Minibinder design against a Bacteroidota winged helix-turn-helix regulator

The starting design is a 94-residue helical minibinder that rests its first and third helices, and the loop before the first, against a winged helix-turn-helix transcriptional regulator from Bacteroidota. All structures and binding outcomes here are computed, and none has been tested by experiment.

Target sequence: MNPPLFDLTYCPIVPALEVIGGKWKPLVVYHIYLGAQRFGSLLRCIPTISKTMLTQQLRELERDGLLHREVFAEVPSRVEYTLTQTGLSLLPVLKAIGAWGRQLKEQQAVPELVA

Starting design: SNASYLISDSGLTYEDLGEDMLKILQNVINKAAAAGASEEDLEFLEKKHAELQAMYEEAKKEEDPKKAKALYDELLDKEEAVVQYAIAVLPASQ

Predicted starting complex, target first:
Amino acid sequence: MNPPLFDLTYCPIVPALEVIGGKWKPLVVYHIYLGAQRFGSLLRCIPTISKTMLTQQLRELERDGLLHREVFAEVPSRVEYTLTQTGLSLLPVLKAIGAWGRQLKEQQAVPELVA
Amino acid sequence: SNASYLISDSGLTYEDLGEDMLKILQNVINKAAAAGASEEDLEFLEKKHAELQAMYEEAKKEEDPKKAKALYDELLDKEEAVVQYAIAVLPASQ
């Protein structure tokens, strides 16, 4: 049995949503892009996130290859997060999602065909 | 100084956190300029950055830990507010 020439069950949006799904991962990536590279700075810049949630988000983003965690050998040790090339490639996507979300909030049309 | 080892609620020393927030603000200002933000917005943000830098230097000079903590707490609250405003006016961030 030959596989089909294309498979409509494979939507490329699905793997993207598996990586960036949820409120926090886009916010964390964006703030690292803006320069918040330390755990404490991210907490300050995203005041609604808990320490436990930020820890989990950073672990998942690192696992998925969007950020790199570097430990500097000093006392006490310093940990910094930077975006990988894959992580940086996400920024235009997040900006497009934001632009679309803004357009949705601006739409107020009610269909006149329903009466 | 003795106040340089005060630990903030975020886990960084106050000195480190205050410095990081100023660097973040400068980075956002630079991005806003590159993205074509108005001269009025850039002048406002640069003025606020200079004010915050001065507050940081004052807090860093303070040798009394209780007074230094109060100065850093005020600085960090203002840094957070200005950074949030700078992000909000960043042309491509909306």

In helix 1 of the binder, Ile24, Val28 and Lys31 cover the target from Tyr33 to Ala36, and Asn27 hydrogen-bonds to the backbone of target Leu34. Binder Met21 lies against target Arg44 and Cys45, while binder Asp16 and Asp20 form salt bridges with target Arg38. From helix 3, Asp77 and Glu80 pair with target Arg44, and Ile87 touches target Leu34. The early loop passes over target Gly40 and reaches target Lys51. Each variant mutates the running best, initially this design, and is compared with it.

Variant 1. Mutating Ile24 to Leu and Gln84 to Ile is predicted to be strongly unfavorable for binding. Ile24 in helix 1 sits against target Gly35 and Ala36, and Gln84 in helix 3 hydrogen-bonds to the backbone of target Cys45. Leucine branches differently from isoleucine, and an isoleucine side chain cannot make that hydrogen bond. Either change could matter, but the variant has no reliable modelled pose to inspect. The starting design stays.

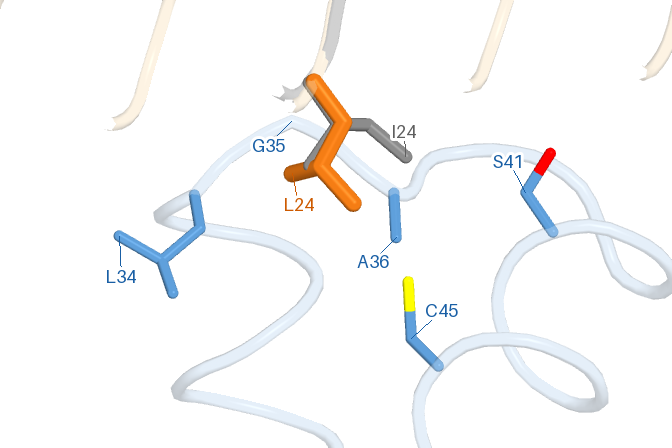
Ile24 to Leu, overlaid on the earlier pose near target Gly35 and Ala36, with the old side chain gray, the new one orange and target residues blue. Only one of the repeated predictions is pictured each time, with dashes for its possible hydrogen bonds; the discussion ignores those that don't recur across predictions.

Variant 2. Changing Ser4 to Ala, Ser8 to Thr and Glu58 to Lys weakens predicted binding to the target. The serines are in the early loop and Glu58 is in helix 2, and none of these positions holds a lasting contact with the target before or after. The contacts therefore do not explain the loss, and the mutations are dropped.

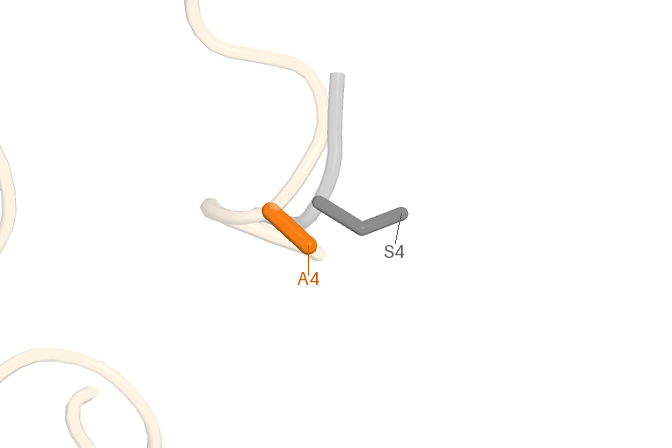
Ser4 to Ala, with no target residue near enough to be shown.

Variant 3. If the binder undergoes Asp16 to Gln, Leu17 to Ala and Ile87 to His, its complex with the target is expected to form much less readily. In helix 1, glutamine removes the charge that pairs with target Arg38, and alanine shortens a side chain that skims target Gly40, Ser41 and Arg44. In helix 3, histidine puts a polar ring where isoleucine meets the hydrophobic target Leu34. No dependable placement emerges, the effects cannot be separated, and the starting design remains the running best.

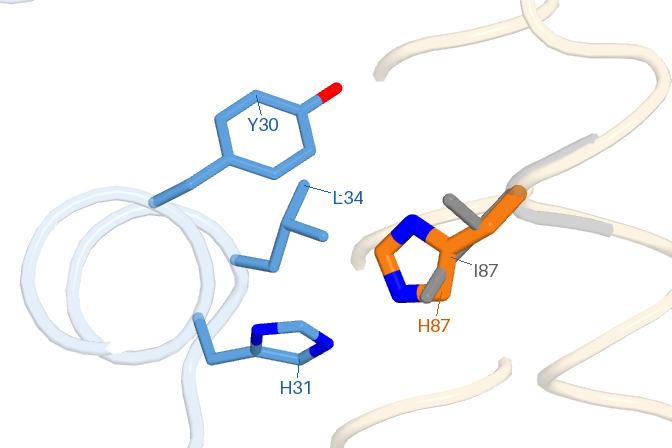
Ile87 to His, overlaid on the earlier pose beside target Tyr30, His31 and Leu34.

Variant 4. The combination of Asp9 to Glu, Ser10 to Asp and Asp73 to Glu is computed to be favorable for binding. Loop position 9 keeps its backbone hydrogen bond to target Lys51. Ser10 rests on target Gly40, whereas Asp10 only grazes target Phe39, Gly40 and Leu43, and position 73 in helix 3 stays off the interface. Binder Leu17 and Leu76 now lean on target Arg44, though Leu76 loses its backbone hydrogen bond to it. Extra negative charge may suit this basic surface, but no single mutation can be credited. All three are carried forward in the new running best.

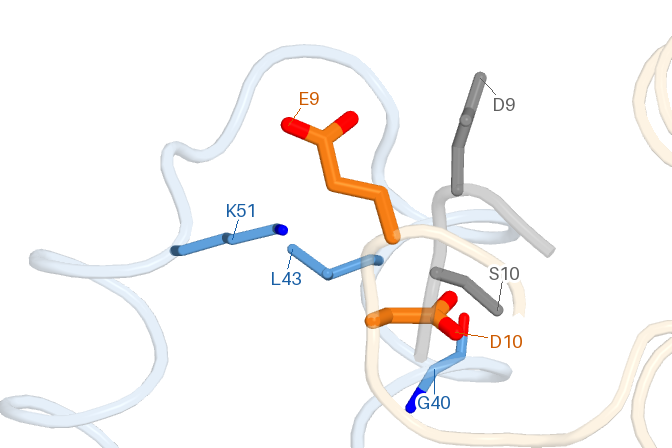
Ser10 to Asp and Asp9 to Glu, with target Gly40, Leu43 and Lys51.

Variant 5. Mutating Val28 to Phe and Val89 to Met greatly weakens modelled binding to the target. Phe28 in helix 1 touches target Leu34 as the valine does, and position 89 in helix 3 is out of contact either way. Binder Ile87 even gains contact with target Tyr30 and His31. The bulkier side chains may strain the helices, but the contacts themselves do not account for the drop. Variant 4 remains the running best.

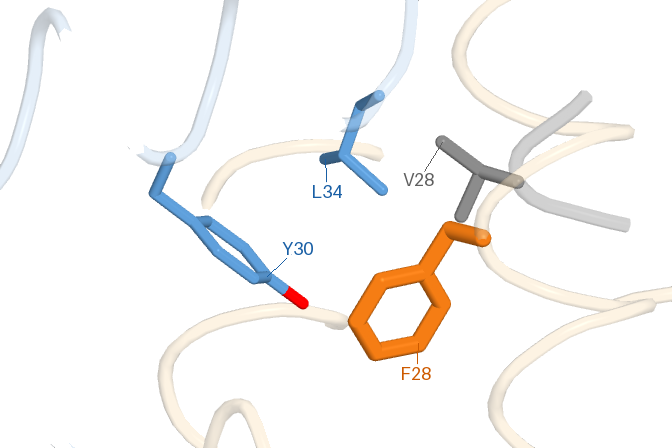
Val28 to Phe, next to target Tyr30 and Leu34.

Variant 6. With Lys31 to Tyr, Gln84 to Phe and Gln94 to Arg, the complex is predicted to form far less readily. Lys31 in helix 1 lies along target Tyr33 and Leu34, Gln84 bonds to the backbone of target Cys45, and the terminal Gln94 brushes target Tyr30, Tyr33 and Lys95. The mutations bring two rigid rings to the interface and a positive charge near a target lysine. Any of these might interfere, and the model gives no trustworthy pose to settle which. None is kept.

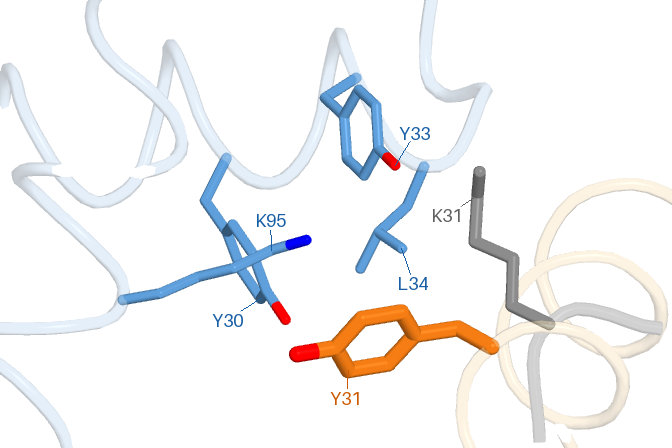
Lys31 to Tyr, with target Tyr30, Tyr33, Leu34 and Lys95.

Variant 7. Glu80 to Leu is predicted to be favorable for binding. In the running best, this helix 3 glutamate forms a salt bridge with target Arg44 and lies against both that residue and target Pro47. Leucine gives these up and settles against target Cys45. Binder Leu76 trades its packing with target Arg44 for the earlier backbone hydrogen bond, and binder Ile24 and Gln84 lose their contacts with target Cys45. As a lone mutation, it suggests that a hydrophobic side chain suits the spot beside the cysteine better than a charged one, perhaps because binder Asp77 already pairs with the arginine. This becomes the running best.

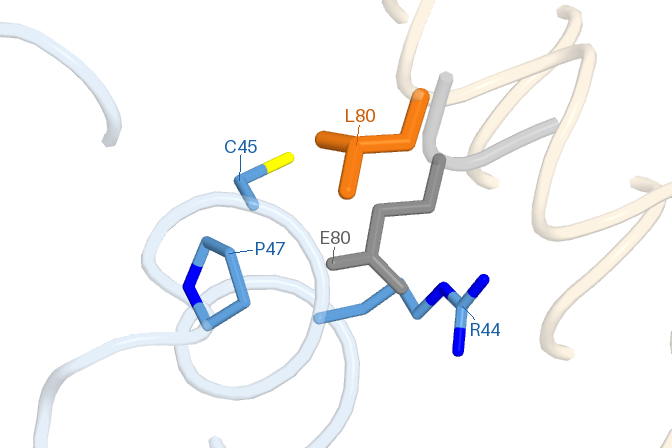
Glu80 to Leu, with target Arg44, Cys45 and Pro47.

Variant 8. Changing Asp10 to Tyr and Leu12 to Met strengthens computed binding to the target. In the running best, loop residue Asp10 lies against target Gly40, Leu43 and Arg44. Tyrosine keeps these contacts and adds a hydrogen bond to the arginine. Leu12 touches target Gly40, while the longer Met12 also reaches target Arg38, and binder Leu80 gains contact with target Arg44. Glycine leaves an open patch that these side chains probably cover more fully, although their separate shares are unknown. Both are carried forward in the new running best.

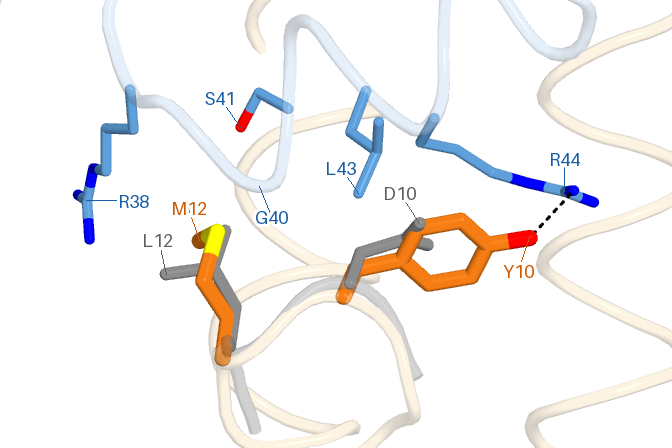
Asp10 to Tyr and Leu12 to Met, with target Arg38, Gly40, Leu43 and Arg44.

Variant 9. If the binder undergoes Asp20 to Met and Leu76 to Phe, its complex is expected to form much less readily. Asp20 in helix 1 hydrogen-bonds to target Ser41, a role that methionine fills poorly. Leu76 in helix 3 bonds to target Arg44 through its backbone, which phenylalanine could still do unless its ring shifts the helix. The variant finds no convincing position on the target, so both explanations stay open, and variant 8 stands.

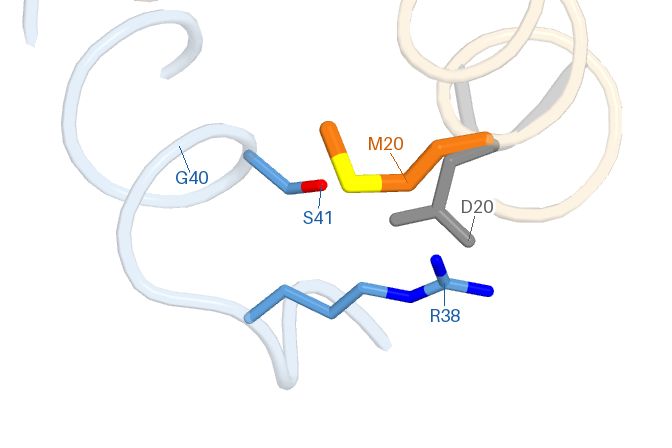
Asp20 to Met, overlaid on the earlier pose near target Arg38, Gly40 and Ser41.

Variant 10. The set of Tyr10 to Asp, Met12 to Asn and Asn27 to Thr is modelled as highly unfavorable for binding, and its pose is uncertain. Small polar groups replace the loop side chains covering target Arg38, Gly40, Leu43 and Arg44. In helix 1, threonine may be too short to keep the hydrogen bond from Asn27 to the backbone of target Leu34. Asp10 is tolerated in variants 4 and 7, so it is unlikely to explain the whole loss. The set is discarded.

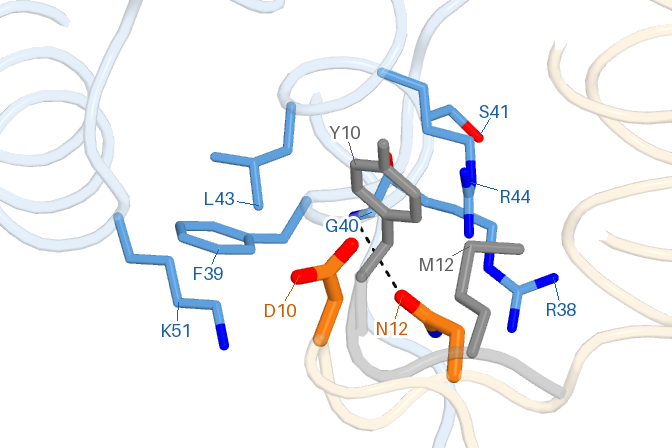
Tyr10 to Asp and Met12 to Asn, with target Arg38, Gly40, Leu43 and Arg44.

Variant 11. Mutating Met12 to Gln, Leu17 to Phe and Asn27 to Gln sharply weakens predicted binding to the target. Glutamine makes the cover over target Arg38 and Gly40 polar, and phenylalanine adds bulk where Leu17 lightly touches target Gly40, Ser41 and Arg44. Gln27 keeps the amide that bonds to the backbone of target Leu34, but on a longer arm. Without a credible pose, these remain only possible causes. The running best is unchanged.

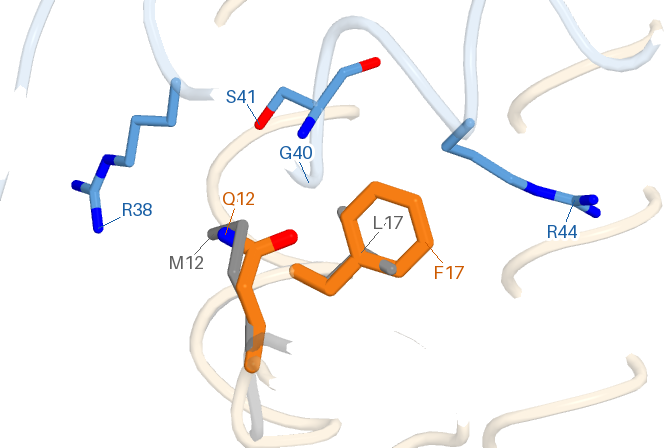
Met12 to Gln and Leu17 to Phe, overlaid on the earlier pose with target Arg38, Gly40, Ser41 and Arg44.

Variant 12. With Met12 to Glu and Asp77 to Ala, the complex is computed to form far less readily. Glu12 keeps the methionine's contacts and adds a salt bridge to target Arg38 and a hydrogen bond to the backbone of target Gly40. Binder Asp16 also pairs with target Arg38. In helix 3, however, Ala77 loses the salt bridge to target Arg44 and hardly reaches it, and binder Leu80 leaves target Cys45. The new polar contacts apparently do not offset the losses on helix 3, the cost of burying a glutamate, or both. Neither mutation is kept.

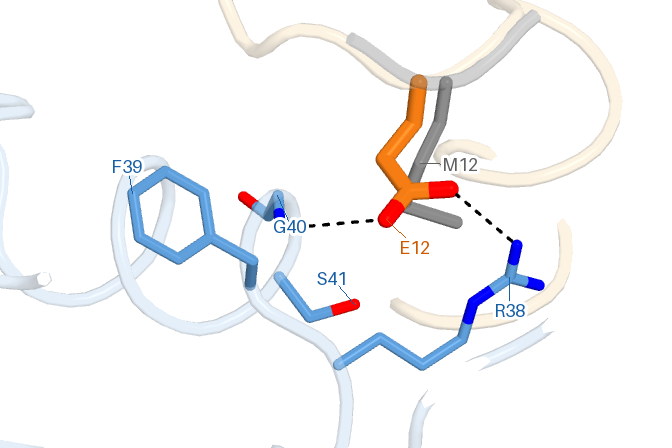
Met12 to Glu, with target Arg38, Phe39, Gly40 and Ser41.

Variant 13. Combining Tyr10 to Arg, Met12 to Phe and Leu80 to Phe is predicted to be very unfavorable for binding. Arginine brings a positive charge to where tyrosine hydrogen-bonds with target Arg44. Rigid rings replace Met12 over target Arg38 and Gly40, and Leu80 against target Arg44 and Cys45. Repulsion and crowding are both plausible, but the model cannot place the variant with any certainty. Variant 8 is retained.

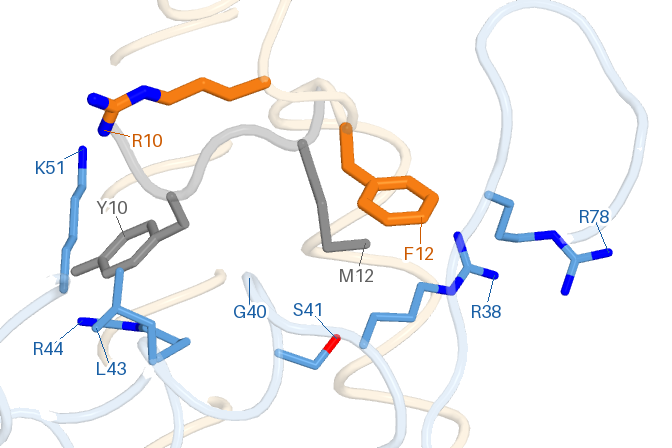
Tyr10 to Arg and Met12 to Phe, overlaid on the earlier pose with target Arg38, Gly40, Leu43 and Arg44.

Variant 14. Lys31 to Tyr, this time alone, weakens modelled binding to the target. Tyrosine keeps the contacts with target Tyr33 and Leu34 and adds a hydrogen bond to the backbone of that target tyrosine, so the contacts do not explain the loss. The flexible lysine may simply fit this edge better, and it stays. The drop is smaller than in variant 6, suggesting that the other mutations contribute there, though the parent designs differ.

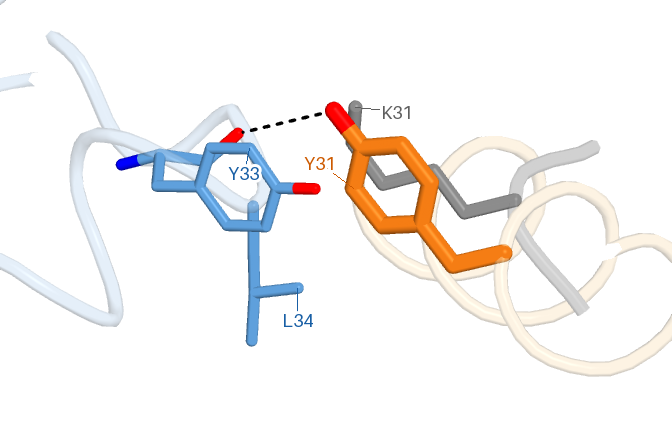
Lys31 to Tyr, beside target Tyr33 and Leu34.

Variant 15. If the binder undergoes Ala92 to Asp, its complex is expected to form about as readily. Ala92, in the C-terminal tail, only brushes target Arg102, and aspartate forms a salt bridge with it. An exposed ion pair on a flexible tail probably gains little over contact with water. The mutation is not adopted.

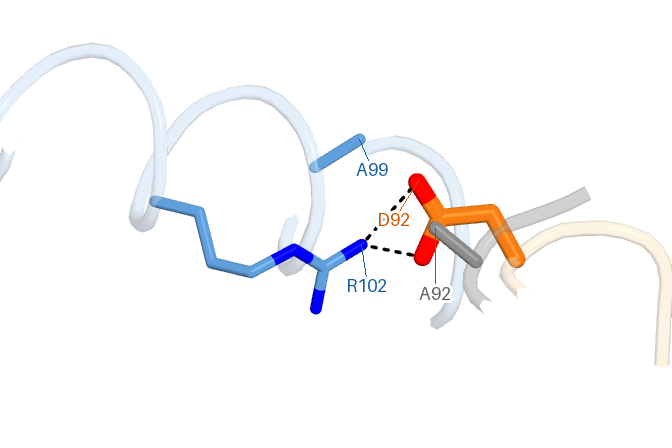
Ala92 to Asp, with target Ala99 and Arg102.

Variant 16. Ser4 to Gly is predicted to be roughly neutral for binding. Neither residue has a persistent contact with the target, so the serine side chain near the N-terminus seems dispensable. The running best keeps Ser4.

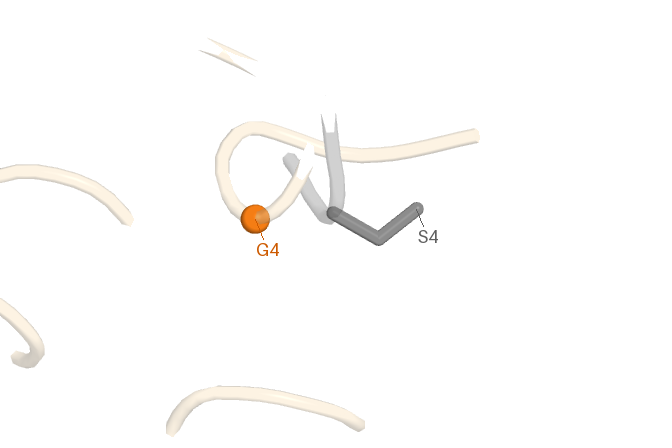
Ser4 to Gly, with no target residue within drawing range.

Variant 17. Changing Leu17 to Ala and Asp20 to Asn severely weakens computed binding to the target, leaving no well-defined pose. Alanine withdraws the light contact with target Gly40, Ser41 and Arg44. Asparagine could still hydrogen-bond to target Ser41, but lacks aspartate's charge near target Arg38. Both helix 1 positions also change in earlier variants with large predicted losses, though never alone. The pair is dropped.

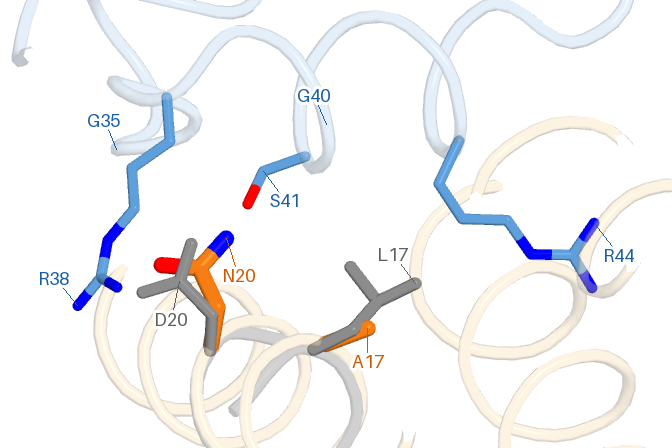
Asp20 to Asn and Leu17 to Ala, overlaid on the earlier pose with target Arg38, Gly40, Ser41 and Arg44.

The best design overall is variant 8, carrying Asp9 to Glu, Ser10 to Tyr, Leu12 to Met, Asp73 to Glu and Glu80 to Leu. Its predicted binding is far better than that of the starting design, and its interface is modelled with confidence.

Final design: SNASYLISEYGMTYEDLGEDMLKILQNVINKAAAAGASEEDLEFLEKKHAELQAMYEEAKKEEDPKKAKALYEELLDKELAVVQYAIAVLPASQ

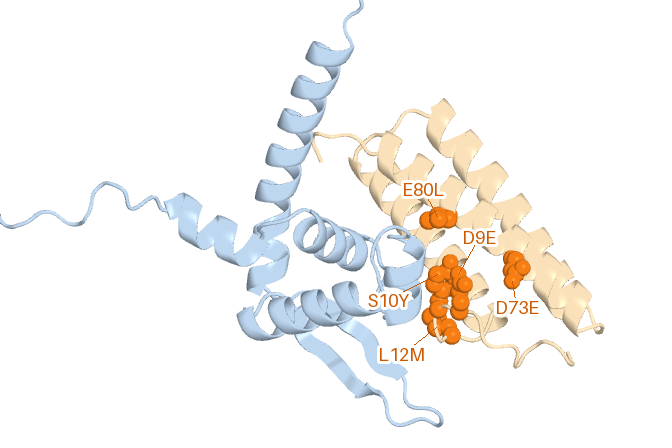
The whole final complex, with the target pale blue, the binder pale orange and side chains that differ from the start as orange spheres.

The predictions favor a binder that surrounds target Arg44 and Cys45 with hydrophobic side chains at binder positions 21 and 80, an aspartate at 77 and a backbone hydrogen bond from 76. Leucine over glutamate at 80 is the only gain traced to a single mutation. Over target Gly40, they favor Tyr10 together with Met12, while the backbone of position 9 holds target Lys51. Binder Asp20 bonds to target Ser41, and the patch around target Leu34 takes aliphatic side chains at binder positions 24, 28 and 87, the short amide of Asn27 and the flexible Lys31.

The predictions disfavor tyrosine at binder position 31. Less certainly, since the mutations come in groups, they argue against polar residues at 12, added aromatic bulk at 12, 17, 28, 76, 80 or 84, positive charge at 10, shortening Leu17 and removing the acids at 20 or 77. An added salt bridge or hydrogen bond does not by itself assure better predicted binding to this target.